# Minibinder substitutions against a HalOD1 output domain-containing protein

The target is a HalOD1 output domain-containing protein from Halegenticoccus, or possibly one domain of it.

Target sequence: MPPAKSDTEAHHFSYAEEGEVSVDVVTAVAEVIGDDPLEMKPLRDVLDPDALDELIRSMADTEGTVSFELAGCEVSVRGDGGIVVYDDS

Starting binder sequence: QSPYDAIIKLAEKAKSPNIKVTLGGHTIVLPKSLKKYSKKIVRRIRRLLRTDLKAATEFLQSL

A model of the two together, with the target as the first chain:
């Protein structure tokens, strides 16, 4: 039986249903890496923040997720209000 | 609005590979850009996303 391996640190955040989840994503990643969100590589260089907000809003009450890399971190955004940032540097 | 229309919008403006959407137990990896594909291929992607997520996933992987 191969050993299970967990070699990344997961950081958990949440977002408000009525807010812009893309803002909370940037804030969460900035906190994980210890950077200023205004000086971080912008989320718009990865994807359209408005399209992310729209998709997450459309997946409310589901187990749907969107995953991508931002500023060297893997980010997972859940339709149920969770944000997970994986620090695998 | 529909999650499938939002997925297409996200894919249209994706600037990085490996953006993944998990929905209905299927993981869809978005192409870096839809602009390099013919209108016929893009129309097929949109149709599959609306009707059969498994087929959409497999089709996108074949590109």
């Amino acid at each position: 039986m191969p050993p299970a391996k967990s070699d990344t640190e997961a950081h958990h955040f949440s977002y408000a249903e009525e807010g812009e989840v893309s803002v909370d994503v940037v804030t969460a990643v900035a906190e994980v890496i210890g950077d200023d969100p205004l000086e971080m590589k912008p989320l718009r260089d990865v994807l359209d923040p408005d399209a992310l907000d729209e998709l997450i809003r459309s997946m409310a009450d589901t187990e749907g997720t969107v995953s991508f890399e931002l500023a060297g971190c893997e980010v997972s955004v859940r339709g149920d209000g969770g944000i997970v940032v994986y620090d695998d540097s | 609005q529909s999650p499938y229309d939002a997925i297409i919008k996200l894919a249209e403006k994706a600037k990085s590979p490996n953006i993944k959407v998990t929905l209905g137990g299927h993981t869809i990896v978005l192409p870096k850009s839809l602009k390099k594909y013919s209108k016929k291929i893009v129309r097929r992607i949109r149709r599959l996303l609306r009707t059969d997520l498994k087929a959409a996933t497999e089709f996108l992987q074949s590109l």

All structures and outcomes here are computed predictions, with no experimental check.

## Step 1: A6Y and L10K

Both substitutions fall in the first helix of the starting binder, our initial reference. Ala6 rests against target Glu54 and Leu55, and Leu10 against target Leu47 and Ala51.

The variant is thought to leave the binder far less able to bind the target. It has no reliable docked position, so new contacts cannot be assigned. A bulky ring at 6 or a charge facing the nonpolar surface at 10 could each be responsible.

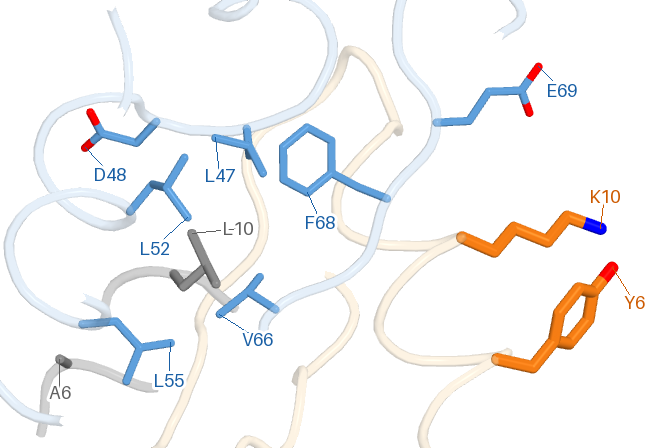
A6Y and L10K laid onto the reference pose near target Leu47, Leu52 and Leu55, with old side chains gray, new ones orange and target residues blue. In every panel, a dashed line is a polar contact in that particular model; the discussion ignores those that don't recur across predictions.

## Step 2: K13S and L34V

Binder Lys13, in the first helix, lies against target Asp48 and forms a salt bridge with it. Leu34, in a binder loop, has no lasting target contact.

For the complex, the pair is predicted to enhance affinity, and it becomes the reference. Ser13 stays against Asp48 and hydrogen-bonds to its backbone, while Val34 remains off the interface. Binder Leu10 gains target Leu52 and binder Lys15 bonds to the target Arg44 backbone, although binder Ser16 loses its backbone bond to target Val46. A short polar side chain may seat this region better, but Val34 could also contribute.

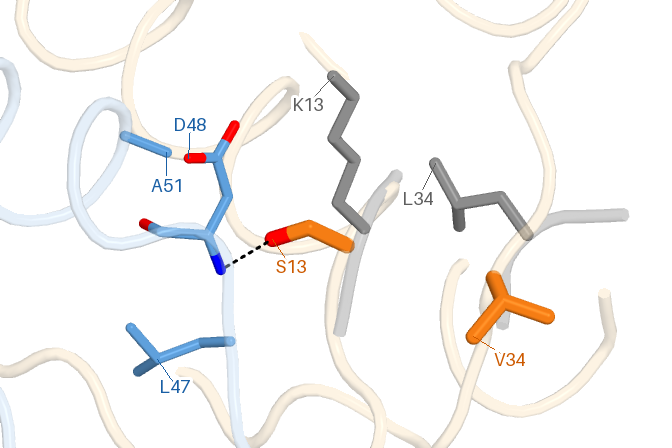
K13S and L34V, with target Leu47, Asp48 and Ala51.

## Step 3: K9I and K20M

Binder Lys9, in the first helix, touches target Ala51 and forms a salt bridge with Glu54. Lys20, in the binder's first strand, pairs backbone to backbone with target Ser67.

Summary of the prediction: a neutral change, not carried forward. Ile9 only grazes Ala51, Met20 keeps the backbone bond, and binder Leu10 loses target Leu52. The salt bridge appears dispensable here, perhaps because water competes for exposed charges.

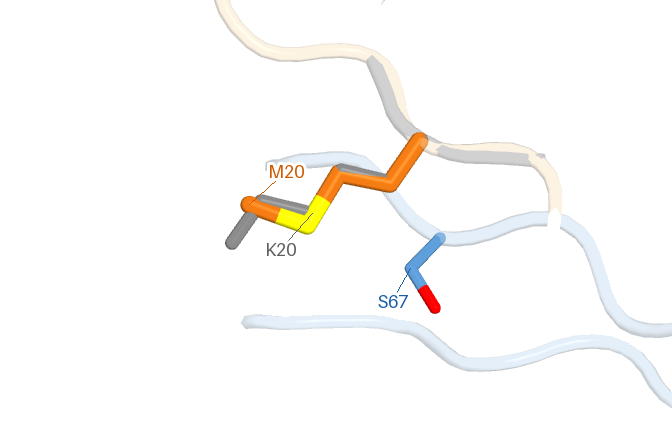
K20M beside target Ser67.

## Step 4: L10I and K20R

Binder Leu10 sits against target Leu47, Ala51 and Leu52, while Lys20 makes its backbone bond to target Ser67.

By the model's reckoning, the variant binds about as well as the reference, which stays. Ile10 trades Leu52 for Leu55, Arg20 keeps the strand pairing, and binder Lys9 leaves target Ala51. The nonpolar patch seems to accept either leucine or isoleucine.

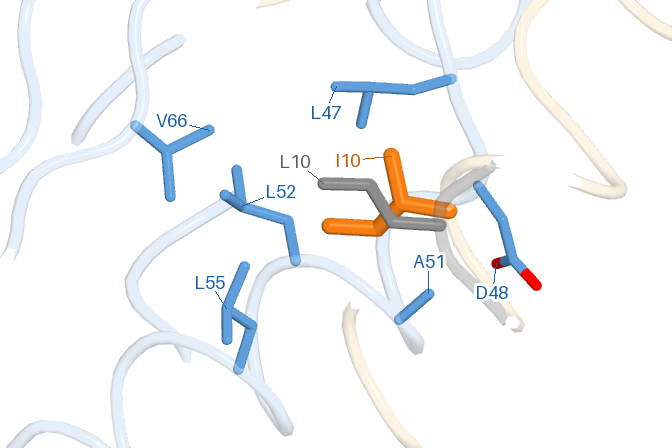
L10I among target Leu47, Ala51, Leu52 and Leu55.

## Step 5: A6V and I19R

Binder Ala6 lies against target Glu54 and Leu55. Ile19, in the loop before the binder's first strand, contacts target Leu47.

This variant is expected to bind much more weakly and is dropped. Val6 adds Ala51 to its contacts, while Arg19 leaves Leu47 for Phe68. Binder Val21 gains target Val66, but the Leu10 and Lys15 contacts acquired in step 2 disappear. Crowding at 6 and the loss of nonpolar cover over Leu47 are both plausible causes.

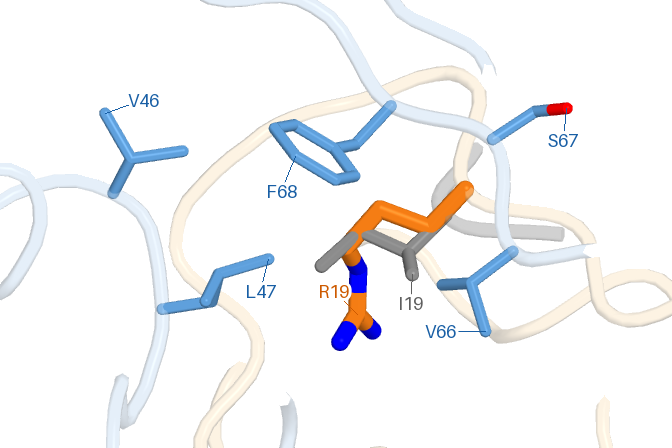
I19R with target Val46, Leu47 and Phe68.

## Step 6: I7V and K15I

Binder Ile7, in the first helix, touches target Leu55. Binder loop residue Lys15 lies along target Asp45 and Val46, bonding to the Val46 backbone through its own backbone and to that of Arg44 through its side chain.

The pair is computed to reduce affinity, so the reference stands. Val7 still reaches Leu55, and Ile15 keeps everything except the Arg44 bond. Binder Ser16 regains its bond to Val46, while Leu10 loses target Leu52. Isoleucine's lack of a side-chain donor may matter, as may valine's smaller surface.

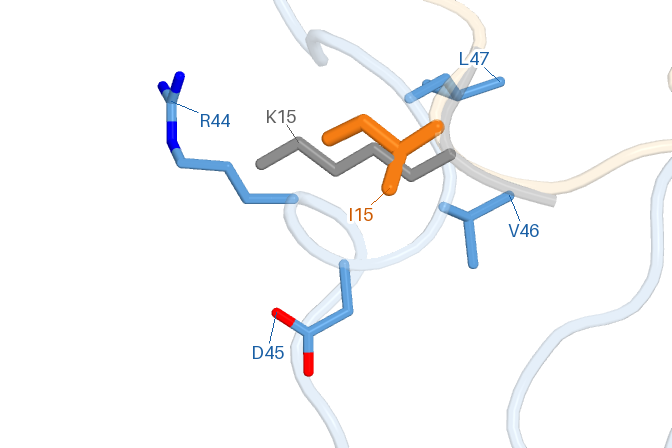
K15I beside target Arg44, Asp45, Val46 and Leu47.

## Step 7: V29P and S33N

Val29 is in the binder's second strand and Ser33 in the following loop. Neither makes steady contact with the target.

In summary, the prediction is an improvement, and this variant becomes the reference, retaining K13S and L34V. Neither new residue engages the target. Elsewhere, binder Leu10 gains target Val66 and binder Ile19 gains target Val46, while Lys9 leaves Ala51. The effect is presumably indirect, perhaps a shift in the fold that improves nonpolar packing.

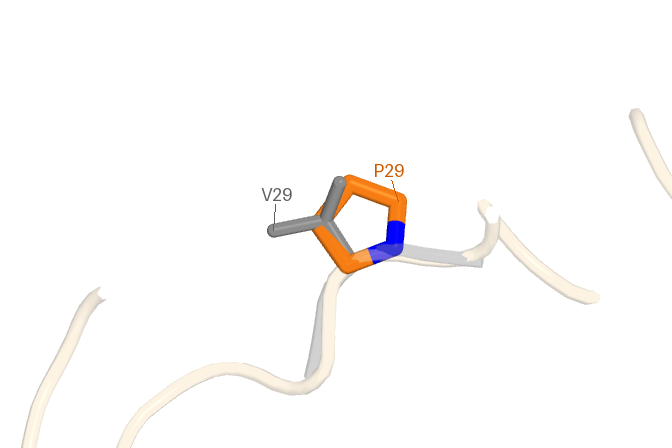
V29P, with no target residue near enough to be drawn.

## Step 8: Q1D and N18S

The binder's terminal Gln1 just brushes target Ser58, and its loop residue Asn18 only skims target Ser67 and Phe68.

The model rates this a far weaker binder than the reference, which is kept. Asp1 lies near the similarly charged target Glu54, and Ser18 bonds to the target Glu69 backbone. Binder Leu10 loses target Val66, and Ser16 loses Val46. Charge repulsion or a disturbed loop could outweigh the new bond.

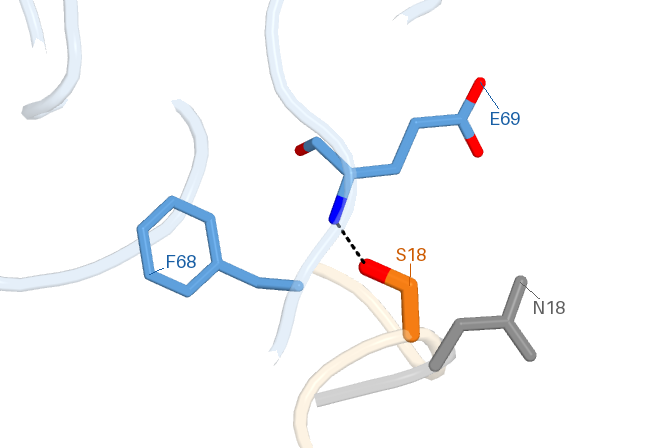
N18S near target Phe68 and Glu69.

## Step 9: I7V and L23F

Binder Ile7 contacts target Leu55, and Leu23, in the binder's first strand, contacts target Met59.

The variant is thought to be less able to bind and is set aside. Val7 and Phe23 keep the same partners, so the contacts do not explain the decline.

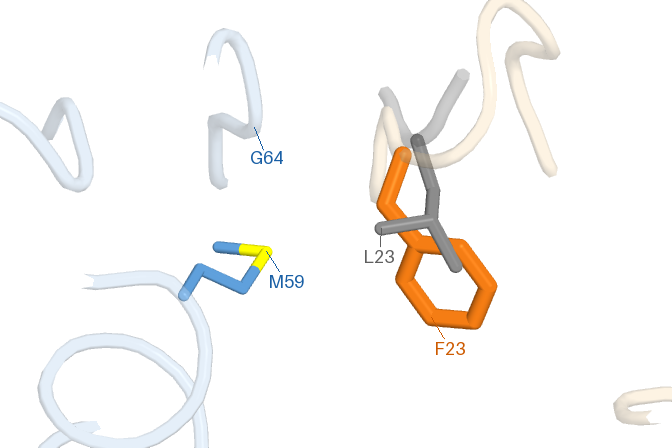
L23F with target Met59 and Gly64.

## Step 10: N18H and I19L

Binder Asn18 sits at the fringe of the interface, while its neighbour Ile19 covers target Val46 and Leu47.

For the complex, this is modelled as a large loss of affinity, and the reference holds. His18 contacts and hydrogen-bonds to target Glu69, but Leu19 makes only glancing contacts. Binder Ser13 gains target Leu47, and binder Gly24 a backbone bond to target Glu63. Meanwhile, binder Leu10 loses Val66, and Lys15 loses Arg44 and Asp45. Isoleucine's shape may be needed to seat the loop, though His18 could also displace it.

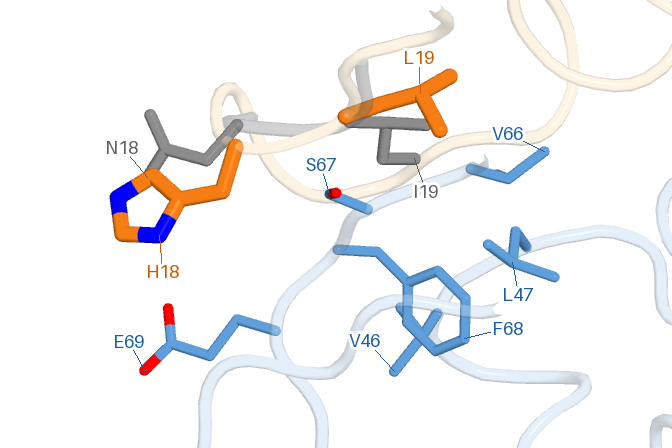
N18H and I19L with target Val46, Leu47, Phe68 and Glu69.

## Step 11: K9E and N18Y

Binder Lys9 forms its salt bridge with target Glu54, and Asn18 lightly touches target Ser67 and Phe68.

The predicted verdict is a major setback, with no change of reference. Glu9 loses the bridge, and Tyr18 gains no firm contact. Binder Pro3 reaches target Ser58, Leu10 swaps Val66 for Leu55, and Ser16 loses Val46. Since step 3 tolerated losing the bridge, likelier causes are an acid near Glu54 or the replacement of Asn18.

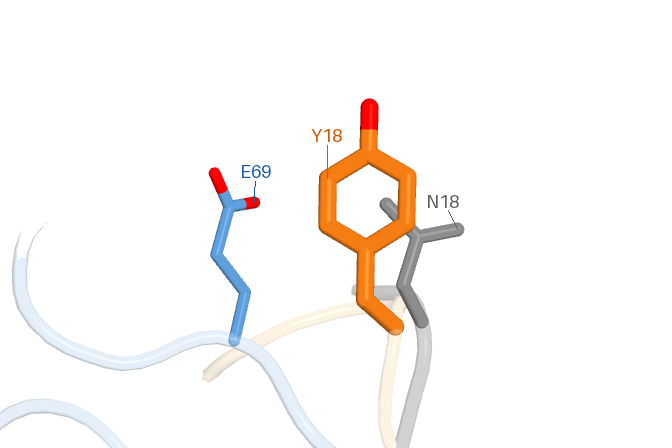
N18Y beside target Glu69.

## Step 12: L10N and K20L

Binder Leu10 nestles among target Leu47, Ala51, Leu52 and Val66. Lys20 pairs with the target Ser67 backbone.

By the model's reckoning, the variant binds far more weakly, and it is discarded. No dependable pose emerges. Position 20 has accepted methionine and arginine, so suspicion falls on Asn10, which, like Lys10 earlier, brings a polar group to a nonpolar patch.

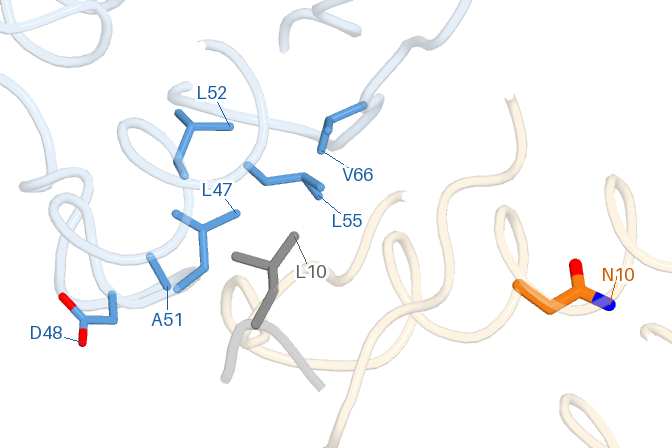
L10N laid onto the reference pose among target Leu47, Ala51, Leu52 and Val66.

## Step 13: A6R and S16V

Binder Ala6 faces target Glu54 and Leu55, and binder loop residue Ser16 touches target Val46.

The pair is expected to leave the binder much less able to bind and is not kept. Arg6 retains its partners and adds a salt bridge to Glu54, and Val16 stays on Val46. However, binder Leu10 trades Val66 for Leu55, and Lys15 no longer nestles against Val46. Extra bulk at either site may shift the binder.

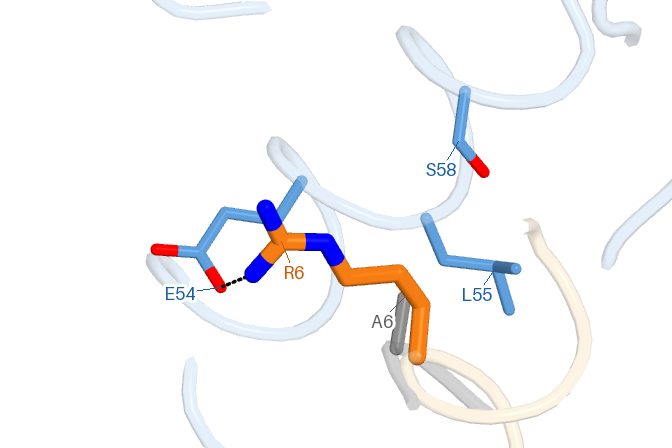
A6R with target Glu54, Leu55 and Ser58.

## Step 14: Q1M and K20R

Binder Gln1 grazes target Ser58, and Lys20 holds its backbone bond to target Ser67.

The computed effect is a steep drop in affinity, so the reference remains. Met1 only brushes Glu54 and Ser58, while Arg20 keeps the bond and adds a salt bridge to target Glu74. Binder Pro3 gains Ser58, but Ala6 loses Glu54 and Leu10 loses Val66. K20R was part of a neutral pair on an earlier reference, which points tentatively to Met1, but the contacts poorly explain so large a drop.

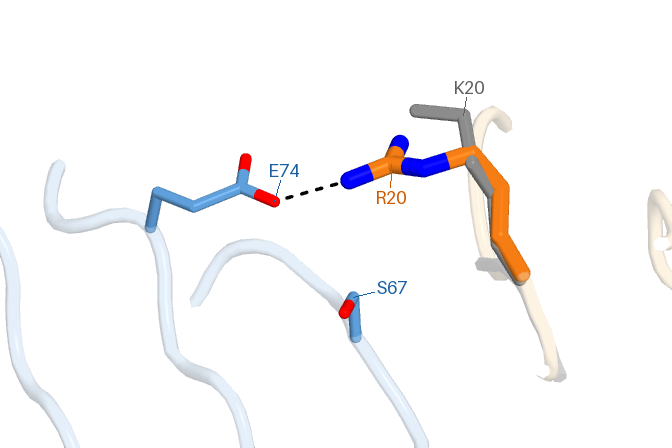
K20R with target Ser67 and Glu74.

## Step 15: A14Y and K20R

Binder Ala14, just past the first helix, makes slight contact with target Val46. Lys20 again starts paired with target Ser67.

Summary of the prediction: a large setback, not carried forward. Tyr14 gains no real contact, and Arg20 again bridges to Glu74. Binder Leu10 loses target Leu52 and Val66, and Lys15 loses its packing against Val46. The ring may distort the loop, although Arg20 cannot be cleared.

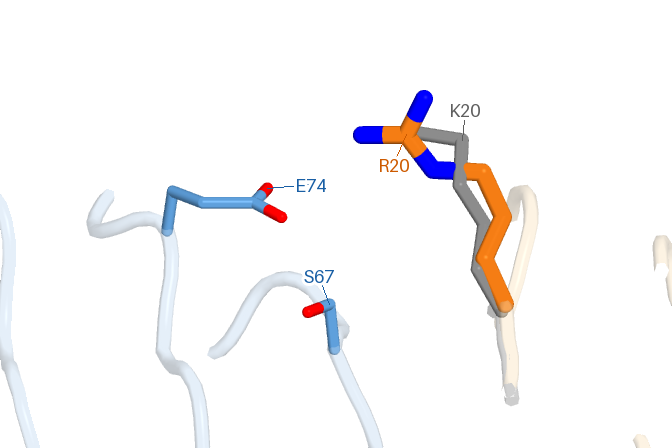
K20R alongside target Ser67 and Glu74.

## Step 16: P3I and L23F

Binder Pro3, early in the first helix, skims target Leu55 and Ser58. Leu23 rests on target Met59.

The model ranks this a weaker binder than the reference, which stays. Ile3 settles against Ser58 and Met59, while Phe23 leaves Met59 and only grazes Thr62. Binder Lys9 gains Ala51, and Leu10 gains Leu55. Together with step 9, this suggests that a ring fits less well at 23, though neither step isolates it.

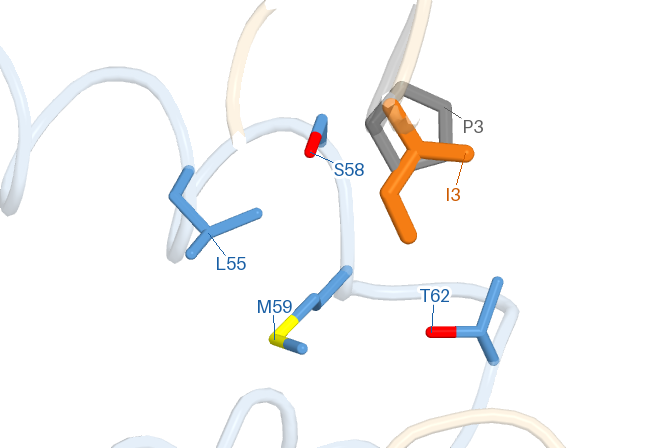
P3I with target Leu55, Ser58, Met59 and Thr62.

## Step 17: A6M and K15I

Binder Ala6 touches target Glu54 and Leu55, and Lys15 holds the target stretch from Arg44 to Val46.

The variant is thought to be far less able to bind and is dropped. Met6 keeps its partners, but Ile15 loses the Arg44 bond and the packing against Val46. Binder Ser16 regains its backbone bond to Val46, while Leu10 loses Val66 and Val21 loses Leu55. The decline exceeds that of step 6, which also had K15I, so bulk at 6 probably adds a penalty.

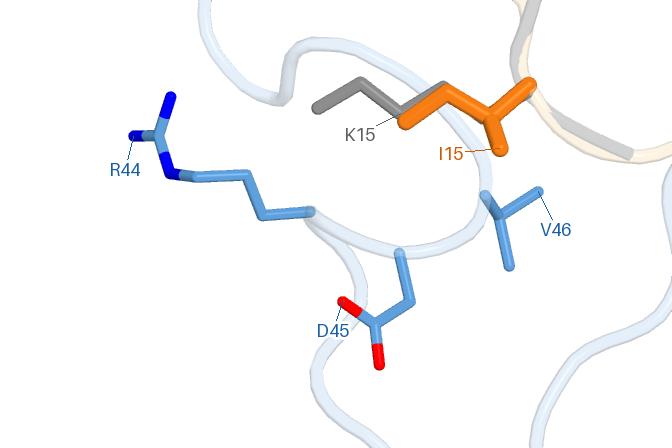
K15I with target Arg44, Asp45 and Val46.

## The resulting design

The best design comes from step 7 and carries K13S, V29P, S33N and L34V. It is predicted to bind far better than the starting binder, with a confidently modelled interface.

Final binder sequence: QSPYDAIIKLAESAKSPNIKVTLGGHTIPLPKNVKKYSKKIVRRIRRLLRTDLKAATEFLQSL

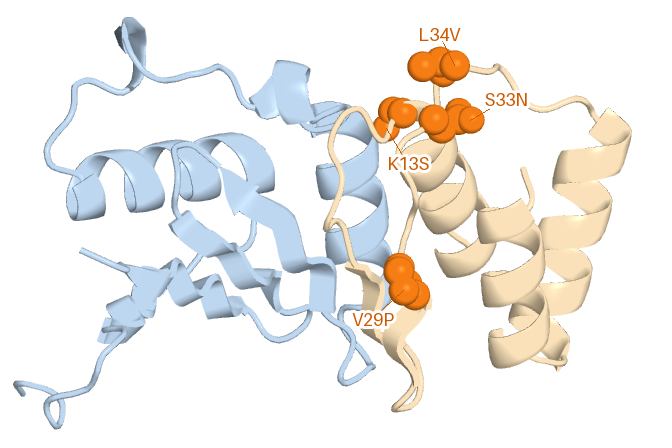
The final complex, with the target pale blue, the binder pale orange and side chains that differ from the start as orange spheres.

## What the target wants

Because substitutions came in pairs, these preferences are inferences. The predictions favor an aliphatic core: leucine or isoleucine at binder position 10 against the patch around target Leu47 and Ala51, Ile19 over Val46 and Leu47, Ile7 and Val21 on Leu55, and Leu23 on Met59. Position 6 appears to need a small residue, since every enlargement came with a large predicted loss.

Around that core, they favor hydrogen bonds to the target backbone, from binder Ser13 to Asp48 and from Lys15 to Arg44 and Val46. Binder positions 20 and 22 pair with target Ser67 and Thr65, with some side-chain freedom at 20. Pro29, Asn33 and Val34 belong to the favored design despite lying off the interface.

The predictions disfavor polar residues at 10, acids near target Glu54, a ring at 14 or 23, and the replacements tried for Gln1, Lys15, Asn18 and Ile19. New salt bridges or hydrogen bonds at the rim never rescued a variant in which Leu10 lost contact with target Val66.